Mutating a minibinder against a cyclic di-GMP phosphodiesterase

The target is a cyclic di-GMP phosphodiesterase from a Clostridia bacterium.

Target sequence: MQHYCGALGKILSISNKELDEMSLFAMLHDIGKVGINDAILQKPSALTDAEWLEMRKHPEIGFRIAQNNIDLAPISEYILAHHERWDGKGYPRGLKGEEIPILARILAVVDAFDAMTNERIYSKPRSHEAAAEEILRCAGSQFDPQIAQIFVSRVLGM

Starting binder sequence: QRLSRRLVYLLAYAAFQAVIVALDRRTPPGERVPPTEAEWRRAERWIRRRFPREPEVLEAFERARRRLTGALVSAERRELAREIQRDQRRAARQ

Backbone model:
């Protein structure tokens, strides 16, 4: 995951400071899940609507964790935003398009690719090609279309 | 690649602070309670899942946990957590 985020960041010309923040953010983005009840976090079946609402709190929990340390505070806004969607249908704030911090837009693409290509308890991992096709299908809705295209063409070489 | 010493302490701190944030979310104002085993175990599982090949992160987390476990009061607990954070930042700068 971190090397894909770094490669994307370099192509998109983010600063050296942002590259350092990107590495830390990739490692800590889901730290807020520590605050989610095990009955929800470890549930083997689909979450109910109420359980889903609780799970959706983890970006805000992670934000609070990061805000409590001067060295982590710089990535706190990225942690808060890491489930925002390019189309504005994400959470917790419903940020749309470029309102979403660029590091969160980068992570969204790479995290989705990682999730699709790694083994899951309830699903068979997809090939890199199938995952790339899904990322491109979601460009402009879930993902920043420029970042999604660059990831597939220039980072994955497809 | 090996995590730097500074990064190890920062990651352990993040996991430790996650326990404190969870505790604060469920603790009525003015009450003094220790973290539950479930809260500690969630942070440990998060560390093991994210850093399965870097045992030093979990070791640093467990050191911070041991320093807190003697605390009896919420105000003293929060002050101890801030002291641990300062110590981890100082150690990470060495």
């Amino acid at each position: 995951m971190q090397h894909y985020c770094g490669a994307l960041g370099k192509i998109l010309s983010i600063s050296n400071k942002e590259l350092d923040e990107m590495s830390l953010f990739a490692m800590l983005h889901d730290i807020g899940k520590v605050g989610i009840n095990d009955a929800i976090l470890q549930k083997p079946s689909a979450l109910t609507d109420a359980e889903w609402l609780e799970m959706r709190k983890h970006p805000e929990i992670g934000f609070r964790i990061a805000q409590n340390n001067i060295d982590l505070a710089p990535i706190s806004e990225y942690i808060l935003a890491h489930h925002e969607r390019w189309d504005g249908k994400g959470y917790p704030r419903g940020l749309k398009g470029e309102e979403i911090p660029i590091l969160a837009r980068i992570l969204a693409v790479v995290d989705a690719f990682d999730a699709m290509t790694n083994e899951r308890i309830y699903s068979k991992p997809r090939s890199h090609e199938a995952a790339a096709e899904e990322i491109l299908r979601c460009a402009g809705s879930q993902f920043d279309p420029q970042i999604a295209q660059i990831f597939v063409s220039r980072v994955l070489g497809m | 690649q090996r995590l730097s010493r500074r990064l190890v302490y920062l990651l352990a701190y993040a996991a430790f602070q996650a326990v404190i944030v969870a505790l604060d979310r469920r603790t009525p104002p003015g009450e003094r309670v220790p973290p539950t085993e479930a809260e500690w175990r969630r942070a440990e599982r998060w560390i093991r899942r994210r850093f399965p090949r870097e045992p030093e992160v979990l070791e640093a987390f467990e050191r911070a946990r041991r320093r807190l476990t003697g605390a009896l009061v919420s105000a003293e607990r929060r002050e101890l957590a801030r002291e641990i954070q300062r110590d981890q930042r100082r150690a990470a700068r060495q």

All structures and binding effects described here come from computation rather than measurement.

The first mutant is Leu7→Glu/Arg50→Gln. In the starting binder, Leu7 on helix 1 rests against the target's Met27, while Arg50 on helix 2 touches that methionine and hydrogen-bonds to the target backbone at Ala26 and Met27. Predicted affinity is far lower, so the starting design remains the parent sequence. Glu7 still reaches Met27, but Gln50 makes no lasting contact, and the binder's Arg42 and Trp46 lose hydrogen bonds. Glutamine may be too short to replace arginine, and a charged glutamate probably suits the greasy methionine poorly.

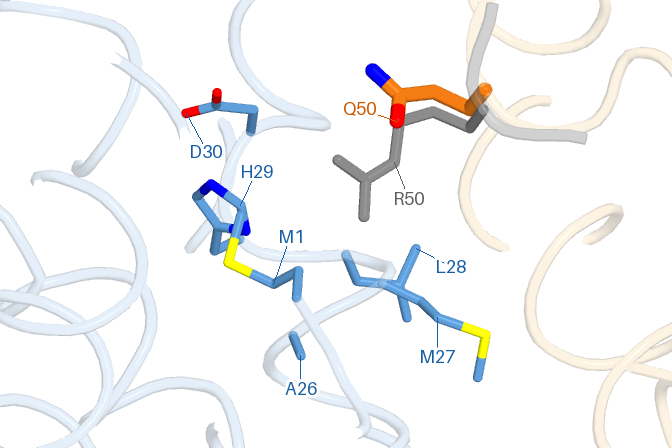
Arg50→Gln near Ala26, Met27 and Asp30, with the old side chain in gray, the new one in orange and target residues in blue. In every panel, a dashed line is a polar contact in that particular model; some don't hold up in repeat predictions, and the text doesn't count them.

Next comes Tyr13→Lys/Arg89→Glu. Tyr13 lies against the target's Asn69 and hydrogen-bonds to the backbone of Asn68, whereas Arg89, on helix 4, has no stable partner on the target. The mutant ranks about the same and is not kept. Lys13 retains the Asn69 contact without the hydrogen bond. Elsewhere, the binder's Leu3 picks up target Met27 and its Arg6 loses a salt bridge, so gains and losses may cancel.

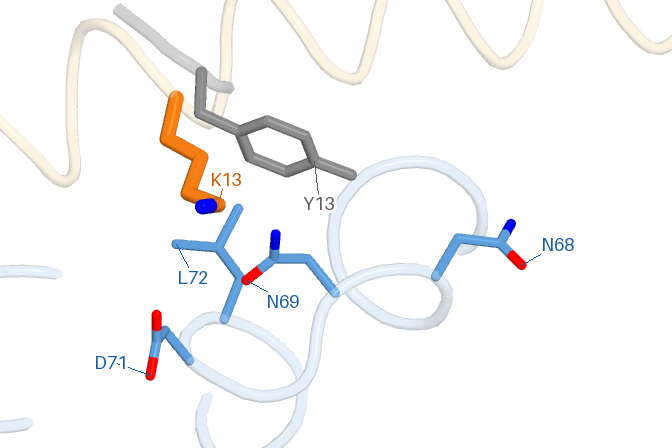
Tyr13→Lys beside the target's Asn68 and Asn69.

Arg6→Tyr/Ala18→Leu alters helix 1, where Arg6 forms a salt bridge with target Asp71 and Ala18 nestles among the target's Ile31, Val34 and Ile65. The modelled interaction gets much weaker, and the binder can no longer be placed reliably. Leucine plausibly overfills a space suited to a methyl group, though losing Arg6 could also contribute.

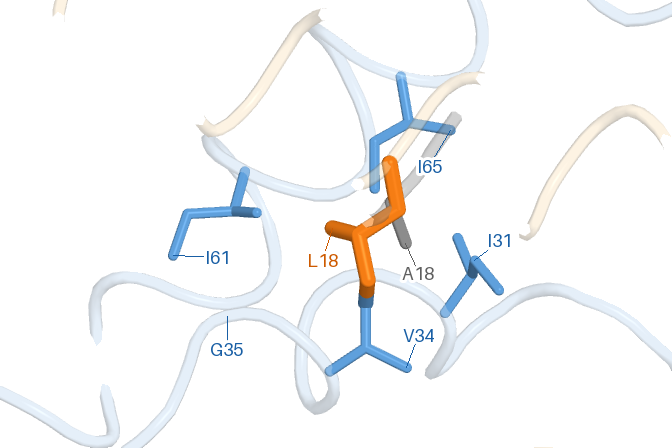
Ala18→Leu among the target's Ile31, Val34 and Ile65.

Farther along that helix is Val21→Trp/Arg25→Tyr. Val21 touches the target's Arg64 and Ile65, and Arg25 leans on target Ile61, close to the like charge of Lys57. This mutant is inferior by the score. Trp21 keeps valine's contacts and adds Ile61, but Tyr25 only grazes Arg64. Although the charge repulsion is gone, bulky rings a helical turn apart may be hard to seat together.

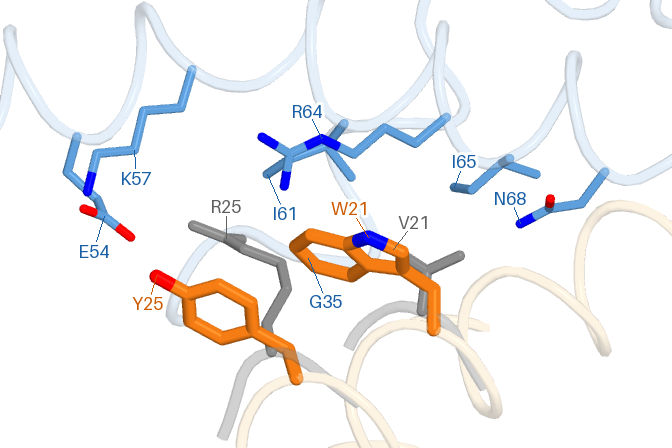
Val21→Trp/Arg25→Tyr with the target's Lys57, Ile61, Arg64 and Ile65.

In Gln17→His/Gln85→Glu, the first glutamine sits against target Ile65, and the second, on helix 4, makes no consistent contact. The result ranks lower than the parent sequence. His17 merely brushes the target's Ile65 and Asn68, and Glu85 finds no partner. A rigid ring may follow this surface less well than a flexible glutamine.

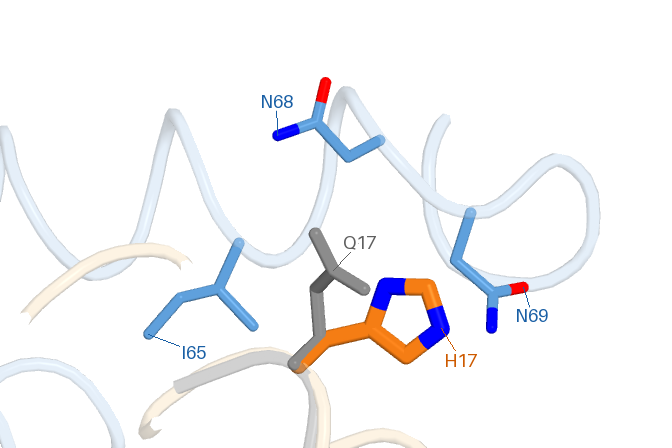
Gln17→His near the target's Ile65, Asn68 and Asn69.

Arg42→His/Trp46→Phe changes helix 2. Arg42 hydrogen-bonds to the target backbone at Val34 and Ile36 and touches Asp38. Trp46 covers the target's Leu28, Ile31 and Val34 and hydrogen-bonds to Asp30. Predicted affinity drops sharply, with no trustworthy binding geometry. Histidine lacks arginine's reach and phenylalanine lacks tryptophan's ring NH, so either mutation could remove an anchor.

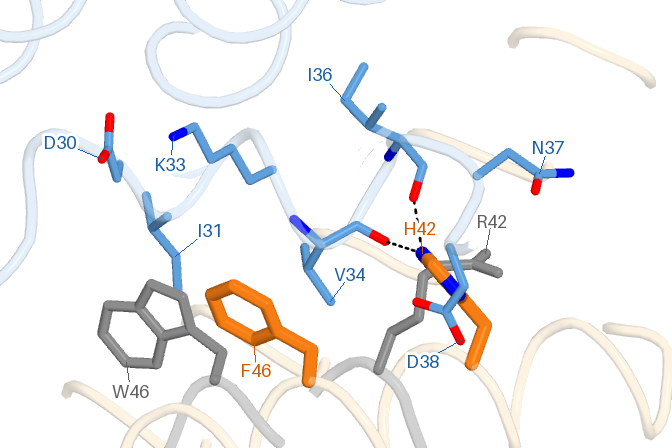
Arg42→His/Trp46→Phe with the target's Asp30, Val34, Ile36 and Asp38.

With Ala22→Thr/Arg25→Met, the changes fall on an alanine that just skims target Gly35 and on the arginine beside the target's Ile61 and Lys57. The modelled interaction gets stronger, and this mutant becomes the parent sequence. Thr22 settles onto Gly35, and Met25 lies along the target's Ile61 and Arg64. The binder's Val21 also gains target Asn68, although its Arg6 loses the bridge to Asp71. Filling a small gap and relieving repulsion with a flexible, nonpolar chain may both help, but their effects cannot be separated.

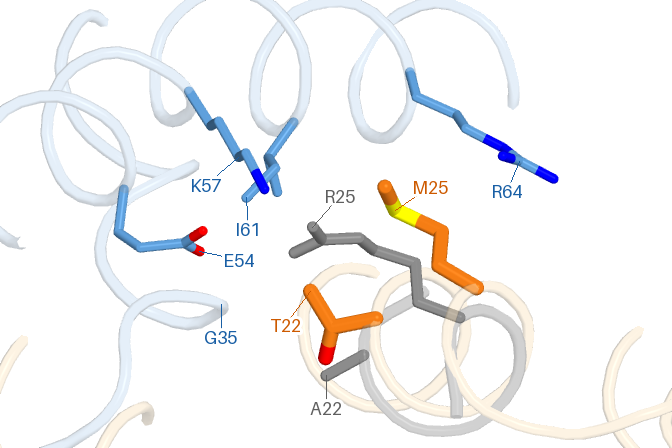
Ala22→Thr/Arg25→Met near the target's Gly35, Lys57, Ile61 and Arg64.

Met25→Glu/Arg42→Met replaces that new methionine along with Arg42, which now adds a salt bridge with target Asp38 to its backbone hydrogen bonds. By the score, the mutant is far inferior. Glu25 forms a salt bridge with target Arg64, but Met42 hardly engages the target, and the binder's Thr22 comes off Gly35. The new charge pair apparently cannot make up for the lost packing and arginine's polar network.

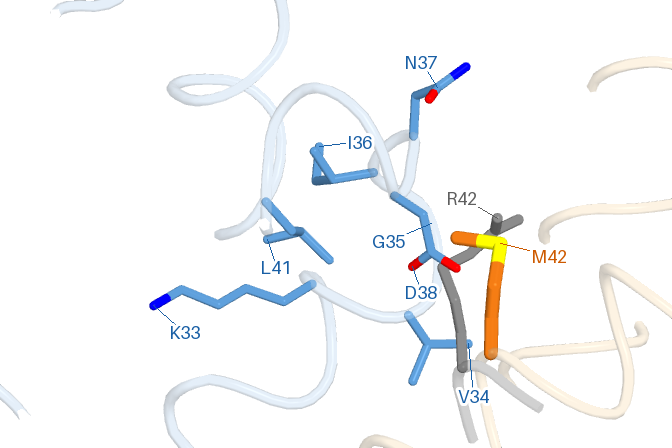
Arg42→Met beside the target's Val34, Ile36 and Asp38.

Gln17→Asn/Arg42→Tyr swaps the same arginine and shortens a glutamine that lightly touches the target's Ile65 and Asn68. It ranks far lower. Asn17 stays at the fringe of contact, while Tyr42 lies against the target's Val34, Asn37 and Asp38 without arginine's hydrogen bonds or salt bridge. This suggests that covering the patch is not enough: its carbonyls and carboxylate probably favor a positively charged donor.

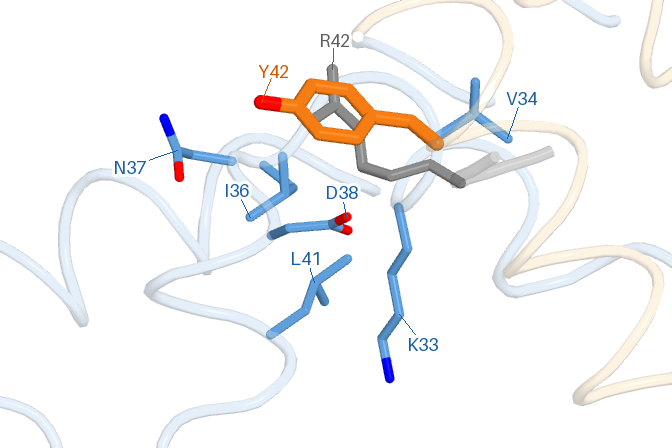
Arg42→Tyr with the target's Val34, Asn37 and Asp38.

In Val19→Ala/Gln85→Trp, the valine makes glancing contact with target Val34, and the glutamine, in this parent sequence, hydrogen-bonds to target Asn69. Predicted affinity is much lower. Neither new residue holds on to the target, and the binder's Arg42 loses its salt bridge to Asp38 and its hydrogen bond to Ile36. Such indirect losses hint that the binder shifts as a whole, though either mutation could be responsible.

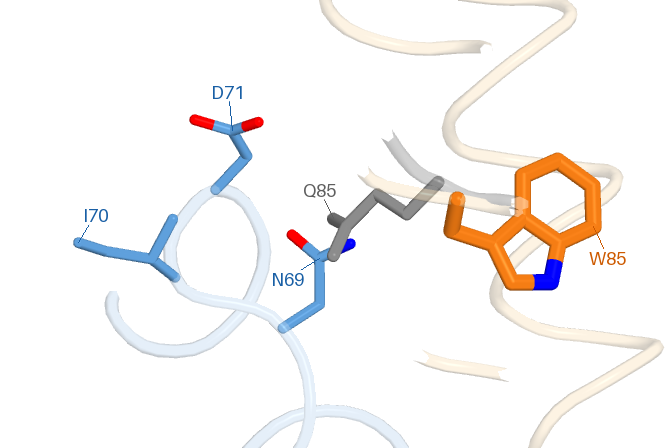
Gln85→Trp near the target's Asn69, Ile70 and Asp71.

Val8→Ile/Tyr13→Phe enlarges a helix 1 residue with no regular target contact and removes the hydroxyl from the ring lying on target Asn69. The mutant is superior by the score and takes over as the parent sequence. Phe13 still rests on Asn69 and Ile8 still lacks a target partner, so their contacts do not explain the gain. Better packing within the binder is one possibility.

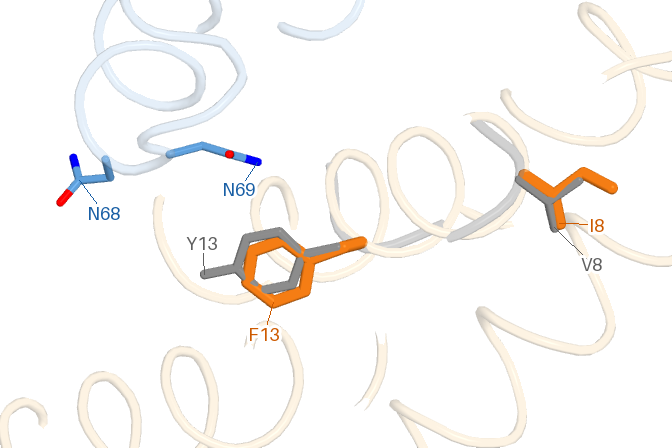
Val8→Ile/Tyr13→Phe with the target's Asn68 and Asn69.

Arg45→Gln/Arg50→Met neutralizes part of helix 2. In the current parent sequence, Arg45 forms a salt bridge with target Asp38 and a hydrogen bond with target Gln42, while Arg50 pairs with target Asp30. The modelled interaction gets weaker. Gln45 scarcely reaches Gln42, Met50 lies on target Met27, and the binder's Arg42 and Trp46 lose hydrogen bonds. Nonpolar contact seems a poor exchange for charge pairing along this acidic stretch.

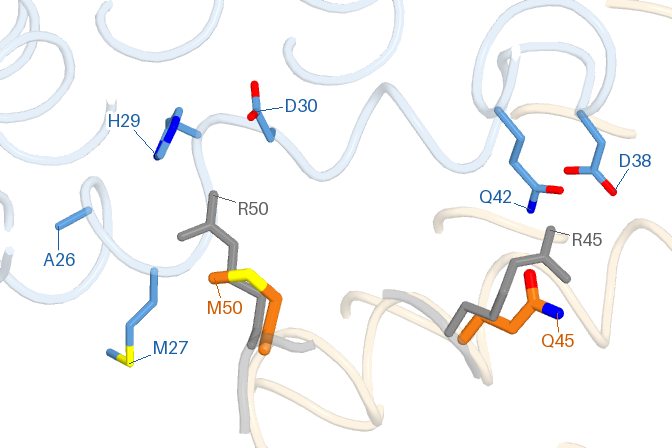
Arg45→Gln/Arg50→Met near the target's Met27, Asp30, Asp38 and Gln42.

Ala18→Trp/Ala43→Tyr puts rings where Ala18 meets the target's Ile31, Val34 and Ile65 and where Ala43, on helix 2, meets Val34. This mutant ranks far below the parent sequence, and its position on the target is uncertain. As with leucine at position 18, the likely trouble is bulk that holds the helices away from the surface.

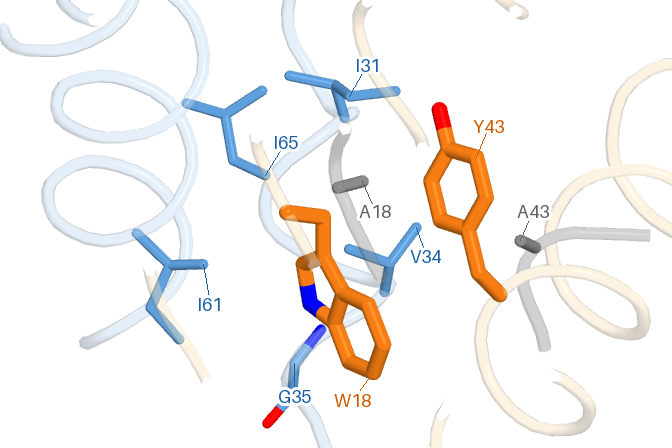
Ala18→Trp/Ala43→Tyr with the target's Ile31, Val34 and Ile65.

Glu39→Ser/Arg50→Leu replaces a helix 2 glutamate that skirts target Val34 and the arginine paired with target Asp30. Predicted affinity falls a long way. Ser39 has no persistent contact and Leu50 only brushes target Met27. The binder's Phe13 also leaves Asn69, and its Arg42 loses the Asp38 salt bridge. Every mutant lacking Arg50 ranks lower, which suggests that its length and charge matter, although it is never changed alone.

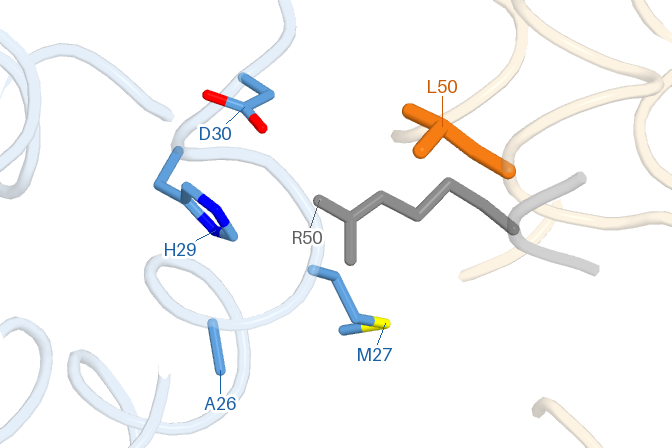
Arg50→Leu beside the target's Met27 and Asp30.

In Leu7→Gln/Ala38→Glu, the leucine rests on target Met27 and the alanine, on helix 2, is just within reach of target Asp38. The score marks this mutant as inferior. Gln7 keeps the Met27 contact, but Glu38 brings a negative charge close to the aspartate, and the binder's Gln17 loses a hydrogen bond to the backbone of target Asn68. Repulsion is a likely cause, perhaps compounded by a polar group against methionine.

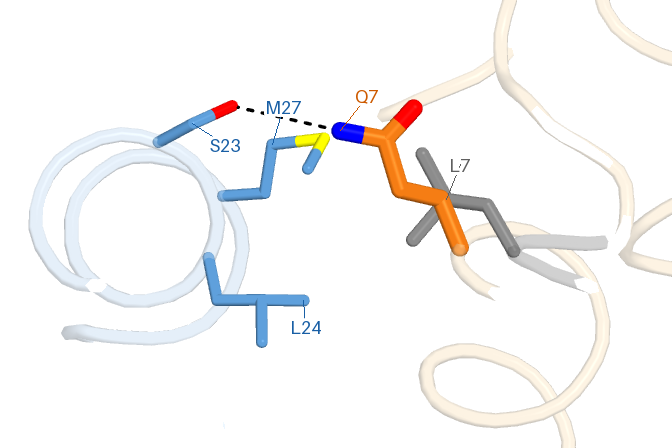
Leu7→Gln near the target's Leu24 and Met27.

The best design overall carries Val8→Ile/Tyr13→Phe/Ala22→Thr/Arg25→Met. It ranks far higher than the starting binder, and its interface is predicted with confidence.

Final binder sequence: QRLSRRLIYLLAFAAFQAVIVTLDMRTPPGERVPPTEAEWRRAERWIRRRFPREPEVLEAFERARRRLTGALVSAERRELAREIQRDQRRAARQ

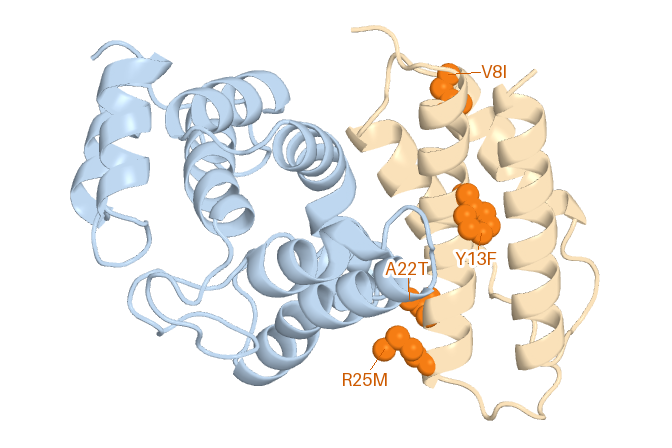
The whole final complex, with the target in pale blue, the binder in pale orange and side chains that differ from the start as orange spheres.

Against this target, the predictions favor a close-fitting, largely nonpolar helix 1. The binder's Leu7 and Leu11 cover the area around target Met27, and its small Ala18 fits among Ile31, Val34 and Ile65. Binder Val21, Thr22 and Met25 extend the contact over the target's Gly35 and Arg64. Near the target's Asn68 to Leu72, the binder offers Leu10 and Phe13 for packing, Gln17 and Gln85 for hydrogen bonds, and Arg89 for a salt bridge.

On helix 2, the predictions favor long, positive side chains around Trp46, which combines hydrophobic contact with a hydrogen bond. Arg42 and Arg45 pair with target Asp38, Arg49 and Arg50 pair with target Asp30, and Arg42 also grips the target backbone.

Because the mutations come in pairs, lessons about single positions remain inferences. With that caution, the predictions argue against bulk at binder positions 18 and 43, large rings at 21 and 25 together, polar residues at 7, an acid at 38, and giving up the arginines at 42 and 50.